Engineer: How does a small helical protein grip a surface where greasy side chains sit among charged and hydrogen-bonding ones? That is the problem for this minibinder against a DUF4160 domain-containing protein from Azospirillum sp. TSO22-1.

The target is: MPTVHRQDGFRFYFYSHEPNEPAHVHVDRSGASAKVWLTPVQVAVNMGYSAHELTEVLRIVRGRREKLLEEWHGFFGTQG

The starting binder is: MSKRAIAKLFYDAVNRGEATAEELKAIKKLIREFGGDEKIEKIADKIAEGKKLSFKEVQEAEKFIEKAYKEAAEDEDD

Predicted complex (target, then binder):
Amino acid sequence: MPTVHRQDGFRFYFYSHEPNEPAHVHVDRSGASAKVWLTPVQVAVNMGYSAHELTEVLRIVRGRREKLLEEWHGFFGTQG
Amino acid sequence: MSKRAIAKLFYDAVNRGEATAEELKAIKKLIREFGGDEKIEKIADKIAEGKKLSFKEVQEAEKFIEKAYKEAAEDEDD
């Protein structure tokens, strides 16, 4: 599970198997986990983050959306 | 193993695309306890068999997992 970004204690990463899903990133901190779509940015799954914490996660993901998409496509090779 | 830990196990299994036999047993117990239906049962079986899930199946699994995690947290007072 390669880490693609760390910020404010959050770890942003991809699962390494080839998905049949739209581009997304997983984010873990202190036992909480979330899955966040990138096109558009929105929460797919939340396990343990408060509304405030999710707001912070989404702010970070929105600010890095293009970079995360580049990393996704570079990792999975889904240039269409 | 707590119900939240098992919900996390199922989440990881969906995203890895695989589960061990022991993980499958725990996942099926969670499905039974939190009212998962035949669709969720089949999804768990597909993961353990190494079969790929459709996007719709992933979404169905994720919806159930999030519900189970939230309900488990609400059962754990103090």
């Amino acid at each position: 599970m390669p880490t693609v970004h760390r910020q404010d204690g959050f770890r942003f990463y991809f699962y390494s198997h080839e998905p049949n899903e739209p581009a997304h990133v997983h984010v873990d901190r202190s036992g909480a986990s979330a899955k966040v779509w990138l096109t558009p940015v929105q929460v797919a799954v939340n396990m343990g983050y408060s509304a405030h914490e999710l707001t912070e996660v989404l702010r970070i993901v929105r600010g890095r959306r293009e970079k995360l998409l580049e990393e996704w496509h570079g990792f999975f090779g889904t240039q269409g | 193993m707590s119900k939240r830990a098992i919900a996390k196990l199922f989440y990881d299994a969906v995203n890895r695309g695989e589960a061990t036999a022991e993980e499958l047993k725990a996942i099926k117990k969670l499905i039974r306890e939190f009212g998962g239906d035949e669709k969720i049962e089949k999804i768990a079986d597909k993961i353990a068999e190494g079969k790929k899930l459709s996007f719709k199946e992933v979404q169905e699994a994720e919806k159930f997992i999030e519900k189970a995690y939230k309900e488990a947290a609400e059962d754990e007072d103090d």

Analyst: All structures here, and all verdicts on binding, come from computation rather than measurement. On binder helix 1, Tyr11 hydrogen-bonds to target His26 and rests against Val45 and Met47, while binder Asp12 hydrogen-bonds to target Tyr15. On helix 4, Phe55 lies against target Glu21, Pro22 and Trp37, and binder Tyr69 covers target Met47 and Gly48. Each round is compared with the parent, the best design so far.

Engineer: What do K8R and R16K do together?

Analyst: Predicted affinity holds level, so the parent stays. Binder Lys8 hydrogen-bonds to target Ser33; arginine instead forms a salt bridge with target Asp28, still touching Met47. Binder Lys16 keeps contact with target Tyr15 but loses a backbone hydrogen bond to His17. Gains and losses may cancel.

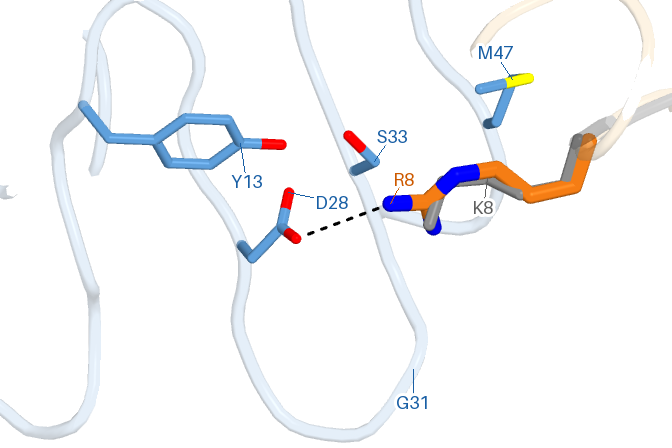
K8R is shown near target Asp28, Ser33 and Met47, with the old side chain gray, the new one orange and target residues blue. Dashes in these pictures mark polar contacts in a single prediction; the text follows the consensus of the predictions, so the two can differ.

Engineer: And R16N alone?

Analyst: It ranks about the same and is not kept. Asparagine preserves both contacts, with target Tyr15 and His17. Elsewhere, binder Lys8 gains a salt bridge to target Asp28 and binder Tyr11 reaches target Tyr15, without evident benefit.

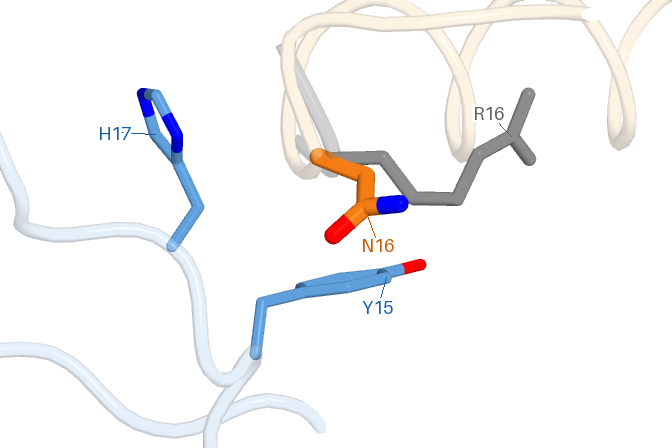
R16N is shown beside target Tyr15 and His17.

Engineer: What about Y11M with E66D?

Analyst: The pair is predicted to weaken binding and is dropped. Methionine still lies against target Val45 and Met47, but lacks tyrosine's hydrogen bond to His26. On helix 4, Asp66 keeps glutamate's bond to the backbone of target Asn46, while binder Lys8 loses its bond to target Ser33. The missing tyrosine is a plausible cause, though neither replacement is isolated.

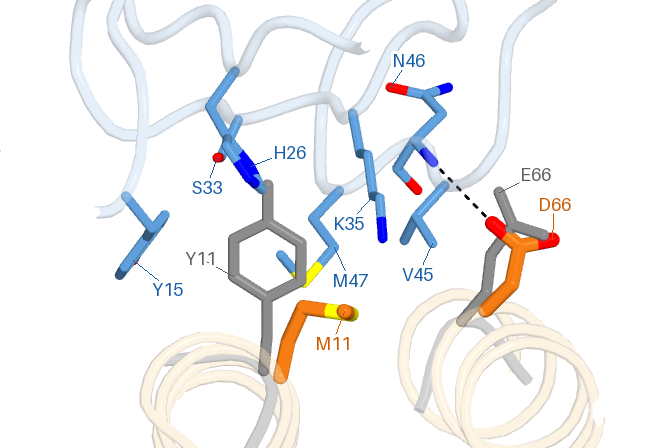
Y11M and E66D are shown with target His26, Val45, Asn46 and Met47.

Engineer: How does V58M fare?

Analyst: The modelled interface is about as good, and valine stays. Either side chain, on helix 4, rests against Glu21 in a target loop. Binder Ile65 gains contact with target Met47, while binder Lys8 and Arg16 lose their contacts with target Ser33 and Tyr15, respectively.

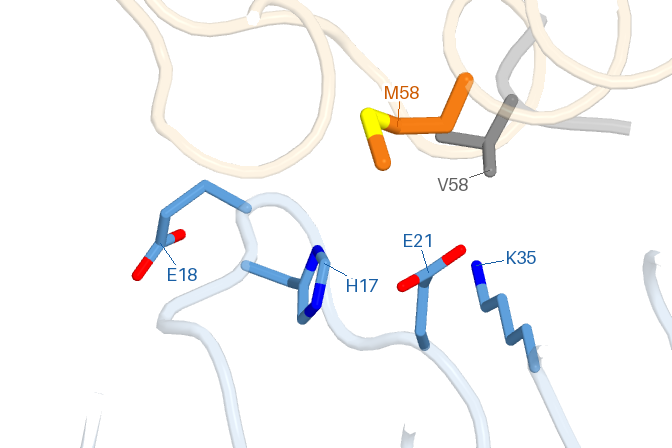
V58M is shown near target His17, Glu21 and Lys35.

Engineer: What happens with N15H and E62D?

Analyst: The modelled interface improves, and this becomes the parent. Binder His15 keeps asparagine's packing against target Tyr15 and His26, gives up the backbone hydrogen bond to His17, and adds contact with Lys35. On helix 4, Asp62 behaves like glutamate, pairing with target Lys35, touching Val45 and remaining near the like-charged Glu21. The histidine ring may fill this space better, but the credit belongs to the pair.

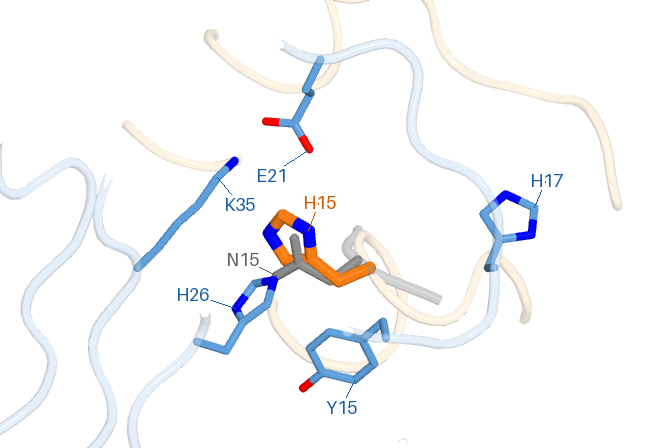
N15H is shown among target Tyr15, His26 and Lys35.

Engineer: On that parent, what of R16E with Y69W?

Analyst: Predicted affinity is essentially unchanged, and neither is kept. Binder Arg16 now only grazes target Tyr15 and His17, whereas glutamate packs against the first and makes a backbone hydrogen bond to the second. Tryptophan covers target Met47 and Gly48 as tyrosine does, and binder Lys8 slips off Met47.

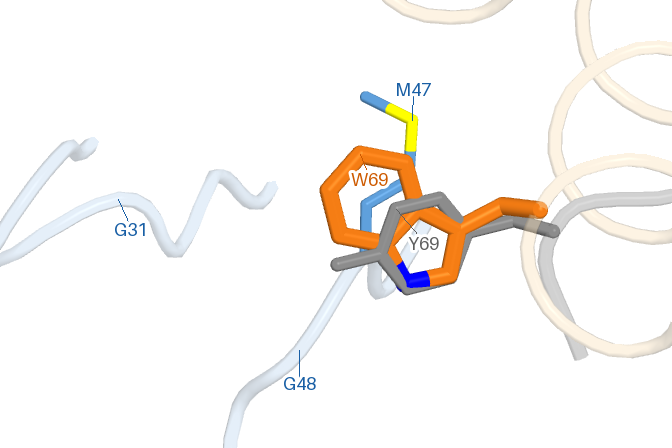
Y69W is shown with target Gly31, Met47 and Gly48.

Engineer: And D12W?

Analyst: Predicted affinity falls, so aspartate stays. Its hydrogen bond from helix 1 to target Tyr15 gives way to a glancing touch. Binder Lys8 also leaves target Ser33 and bonds to the backbone of Gly31. A carboxylate is a good acceptor for a tyrosine hydroxyl, and the bulky indole apparently offers nothing equivalent.

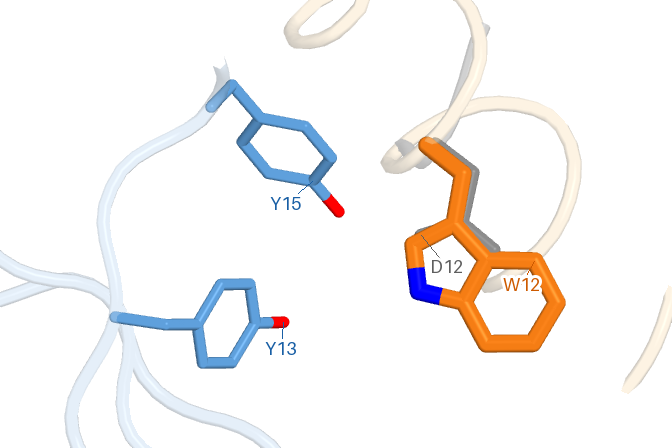
D12W is shown beside target Tyr13 and Tyr15.

Engineer: What does Y69M do?

Analyst: The modelled interaction gets weaker, and tyrosine stays. Methionine still reaches target Met47 but no longer Gly48. Glycine leaves its backbone exposed, and a broad, flat ring probably covers that surface better than a thin, flexible chain.

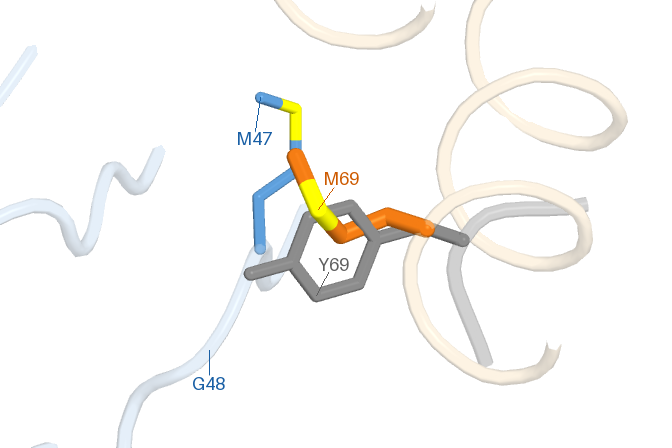
Y69M is shown against target Met47 and Gly48.

Engineer: How about Y11L with V58D?

Analyst: The modelled interface deteriorates, and both are discarded. Leucine keeps contact with target Val45 and Met47 but loses tyrosine's hydrogen bond and packing with His26. Binder Asp58 still touches target Glu21, now putting two negative charges together. Either could hurt, although losing the His26 bond also accompanies the decline in the Y11M round.

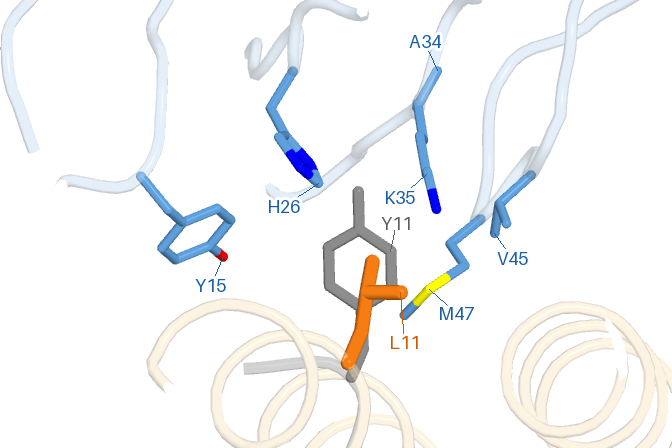
Y11L is shown with target His26, Val45 and Met47.

Engineer: What if K8R comes with V58I?

Analyst: That is predicted to strengthen binding, and both carry forward. Binder Lys8 rests against target Ser33 and Met47; arginine instead hydrogen-bonds to target Tyr13 and forms a salt bridge with Asp28, as its broad guanidinium group allows. Isoleucine touches target Glu21 as valine does. The polar contacts are a tempting explanation, but K8R with R16K brings no gain on the earlier parent, so arginine alone cannot be credited.

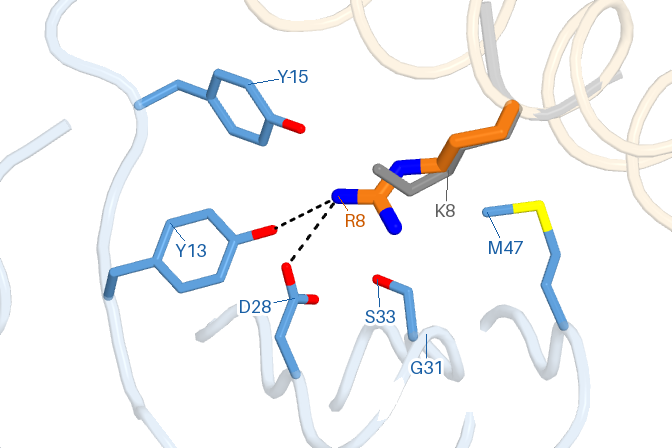
K8R is shown near target Tyr13, Asp28, Ser33 and Met47.

Engineer: And Y69W by itself?

Analyst: It ranks level with the parent, which stays. Both rings span target Met47 and Gly48. Given the result with methionine, this suggests that an aromatic face matters more than which ring supplies it.

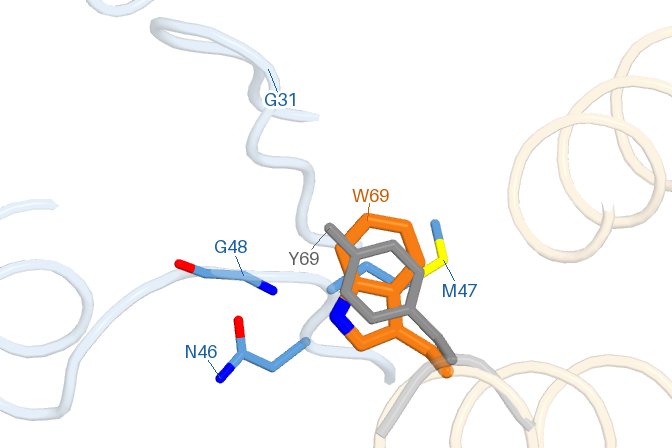
Y69W is shown beside target Asn46, Met47 and Gly48.

Engineer: What about R16E and Y69W together on this parent?

Analyst: The modelled interaction is about as strong, so neither is adopted. Binder Glu16 settles against target Tyr15, which arginine only brushes, and tryptophan keeps tyrosine's contacts. Closer packing at position 16 seems to add little.

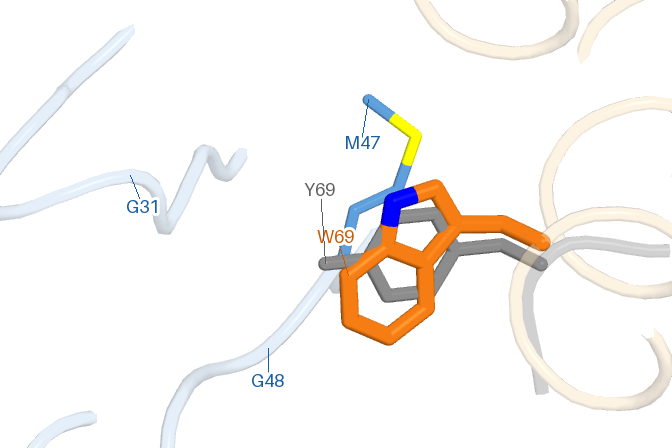
Y69W is shown near target Gly31, Met47 and Gly48.

Engineer: What does D78Q do?

Analyst: It ranks higher and becomes the parent. This is the binder's last residue, in a loop, and neither aspartate nor glutamine makes lasting contact with the target. The replacement removes a negative charge from an acidic tail, but the contacts do not explain the gain.

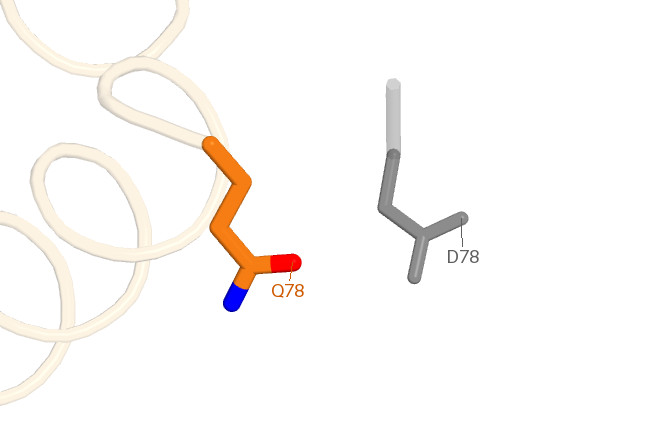
D78Q is shown with the old binder laid onto the new pose and no target residue close enough to draw.

Engineer: And I58F?

Analyst: Predicted affinity stays about where it is, and isoleucine remains. Phenylalanine keeps contact with target Glu21 and extends to Pro19, but binder Arg8 loses its hydrogen bond to target Tyr13, perhaps offsetting the added packing.

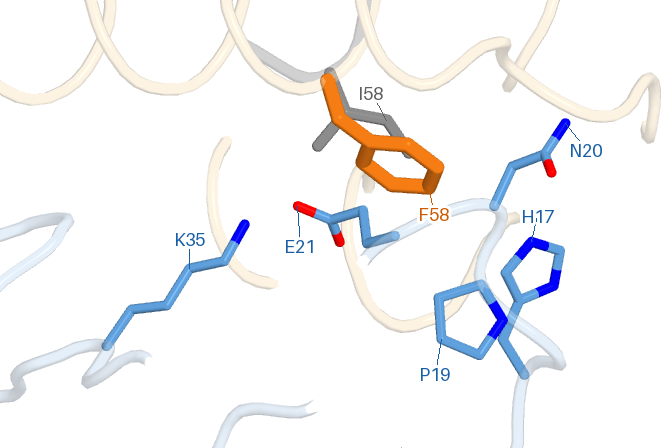
I58F is shown with target Pro19, Asn20 and Glu21.

Engineer: How do R16E and E66Q fare?

Analyst: The modelled interface holds steady, and the parent is retained. Binder Glu16 turns arginine's faint contacts into packing with target Tyr15 and a backbone hydrogen bond to His17. Binder Gln66, like glutamate, touches target Val45 and bonds to the backbone of Asn46, so that contact seems not to need a charge.

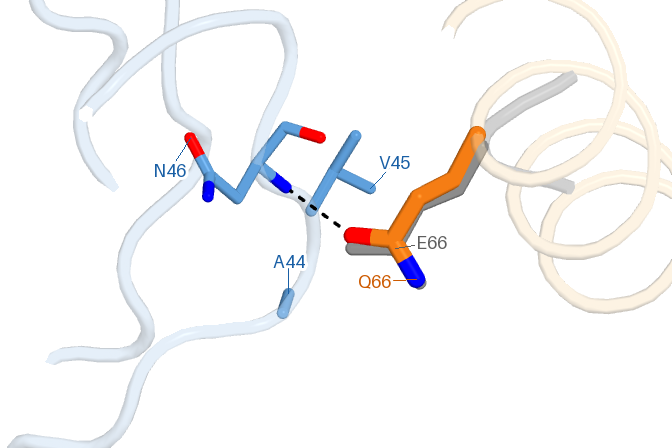
E66Q is shown beside target Ala44, Val45 and Asn46.

Engineer: What about D62N?

Analyst: It ranks much the same and is not kept. Asparagine still touches target Val45, but loses both the salt bridge to Lys35 and the repulsion from Glu21. Binder His15 gains a hydrogen bond to target Lys35. These changes plausibly balance.

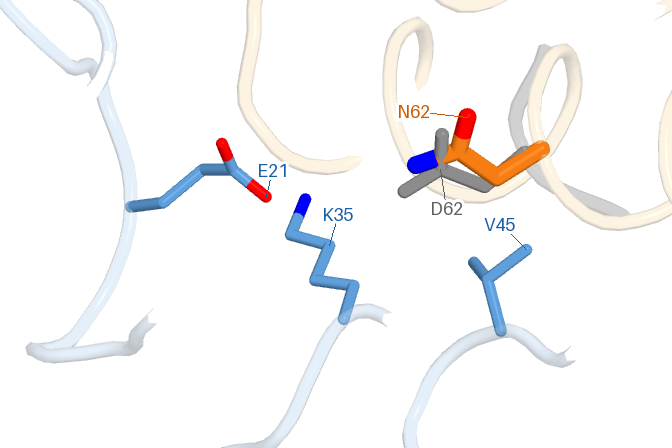
D62N is shown among target Glu21, Lys35 and Val45.

Engineer: Which design is best overall?

Analyst: The one carrying K8R, N15H, V58I, E62D and D78Q. It ranks far higher than the start, and its interface is predicted with confidence.

Its sequence is: MSKRAIARLFYDAVHRGEATAEELKAIKKLIREFGGDEKIEKIADKIAEGKKLSFKEIQEADKFIEKAYKEAAEDEDQ

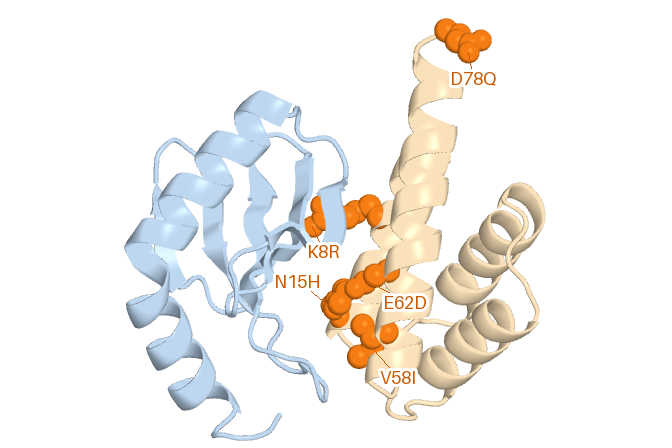
The final complex is shown with the target pale blue, the binder pale orange and side chains that differ from the start as orange spheres.

Engineer: So what does this target want from a binder?

Analyst: On helix 1, the predictions favor Tyr11, which joins a hydrogen bond to target His26 with packing over Val45 and Met47, and a small acceptor, Asp12, facing target Tyr15. They also favor binder Arg8 by target Tyr13 and Asp28, and binder His15 against target Tyr15, His26 and Lys35, though each arrives with a partner replacement.

On helix 4, they favor an aromatic ring at 69 over target Met47 and Gly48, and a nonpolar side chain at 58 against target Glu21. Positions 62 and 66, facing target Lys35 and the Asn46 backbone, accept an acid or its amide. Binder Phe55 stays against target Pro22 and Trp37, but is never varied. Elsewhere, position 16 tolerates several polar residues, and glutamine is preferred to aspartate at 78 for no visible reason.

The predictions argue against tryptophan at 12 and methionine at 69. Less certainly, since those replacements come in pairs, they also disfavor an aliphatic residue at 11 and an acid at 58 beside target Glu21.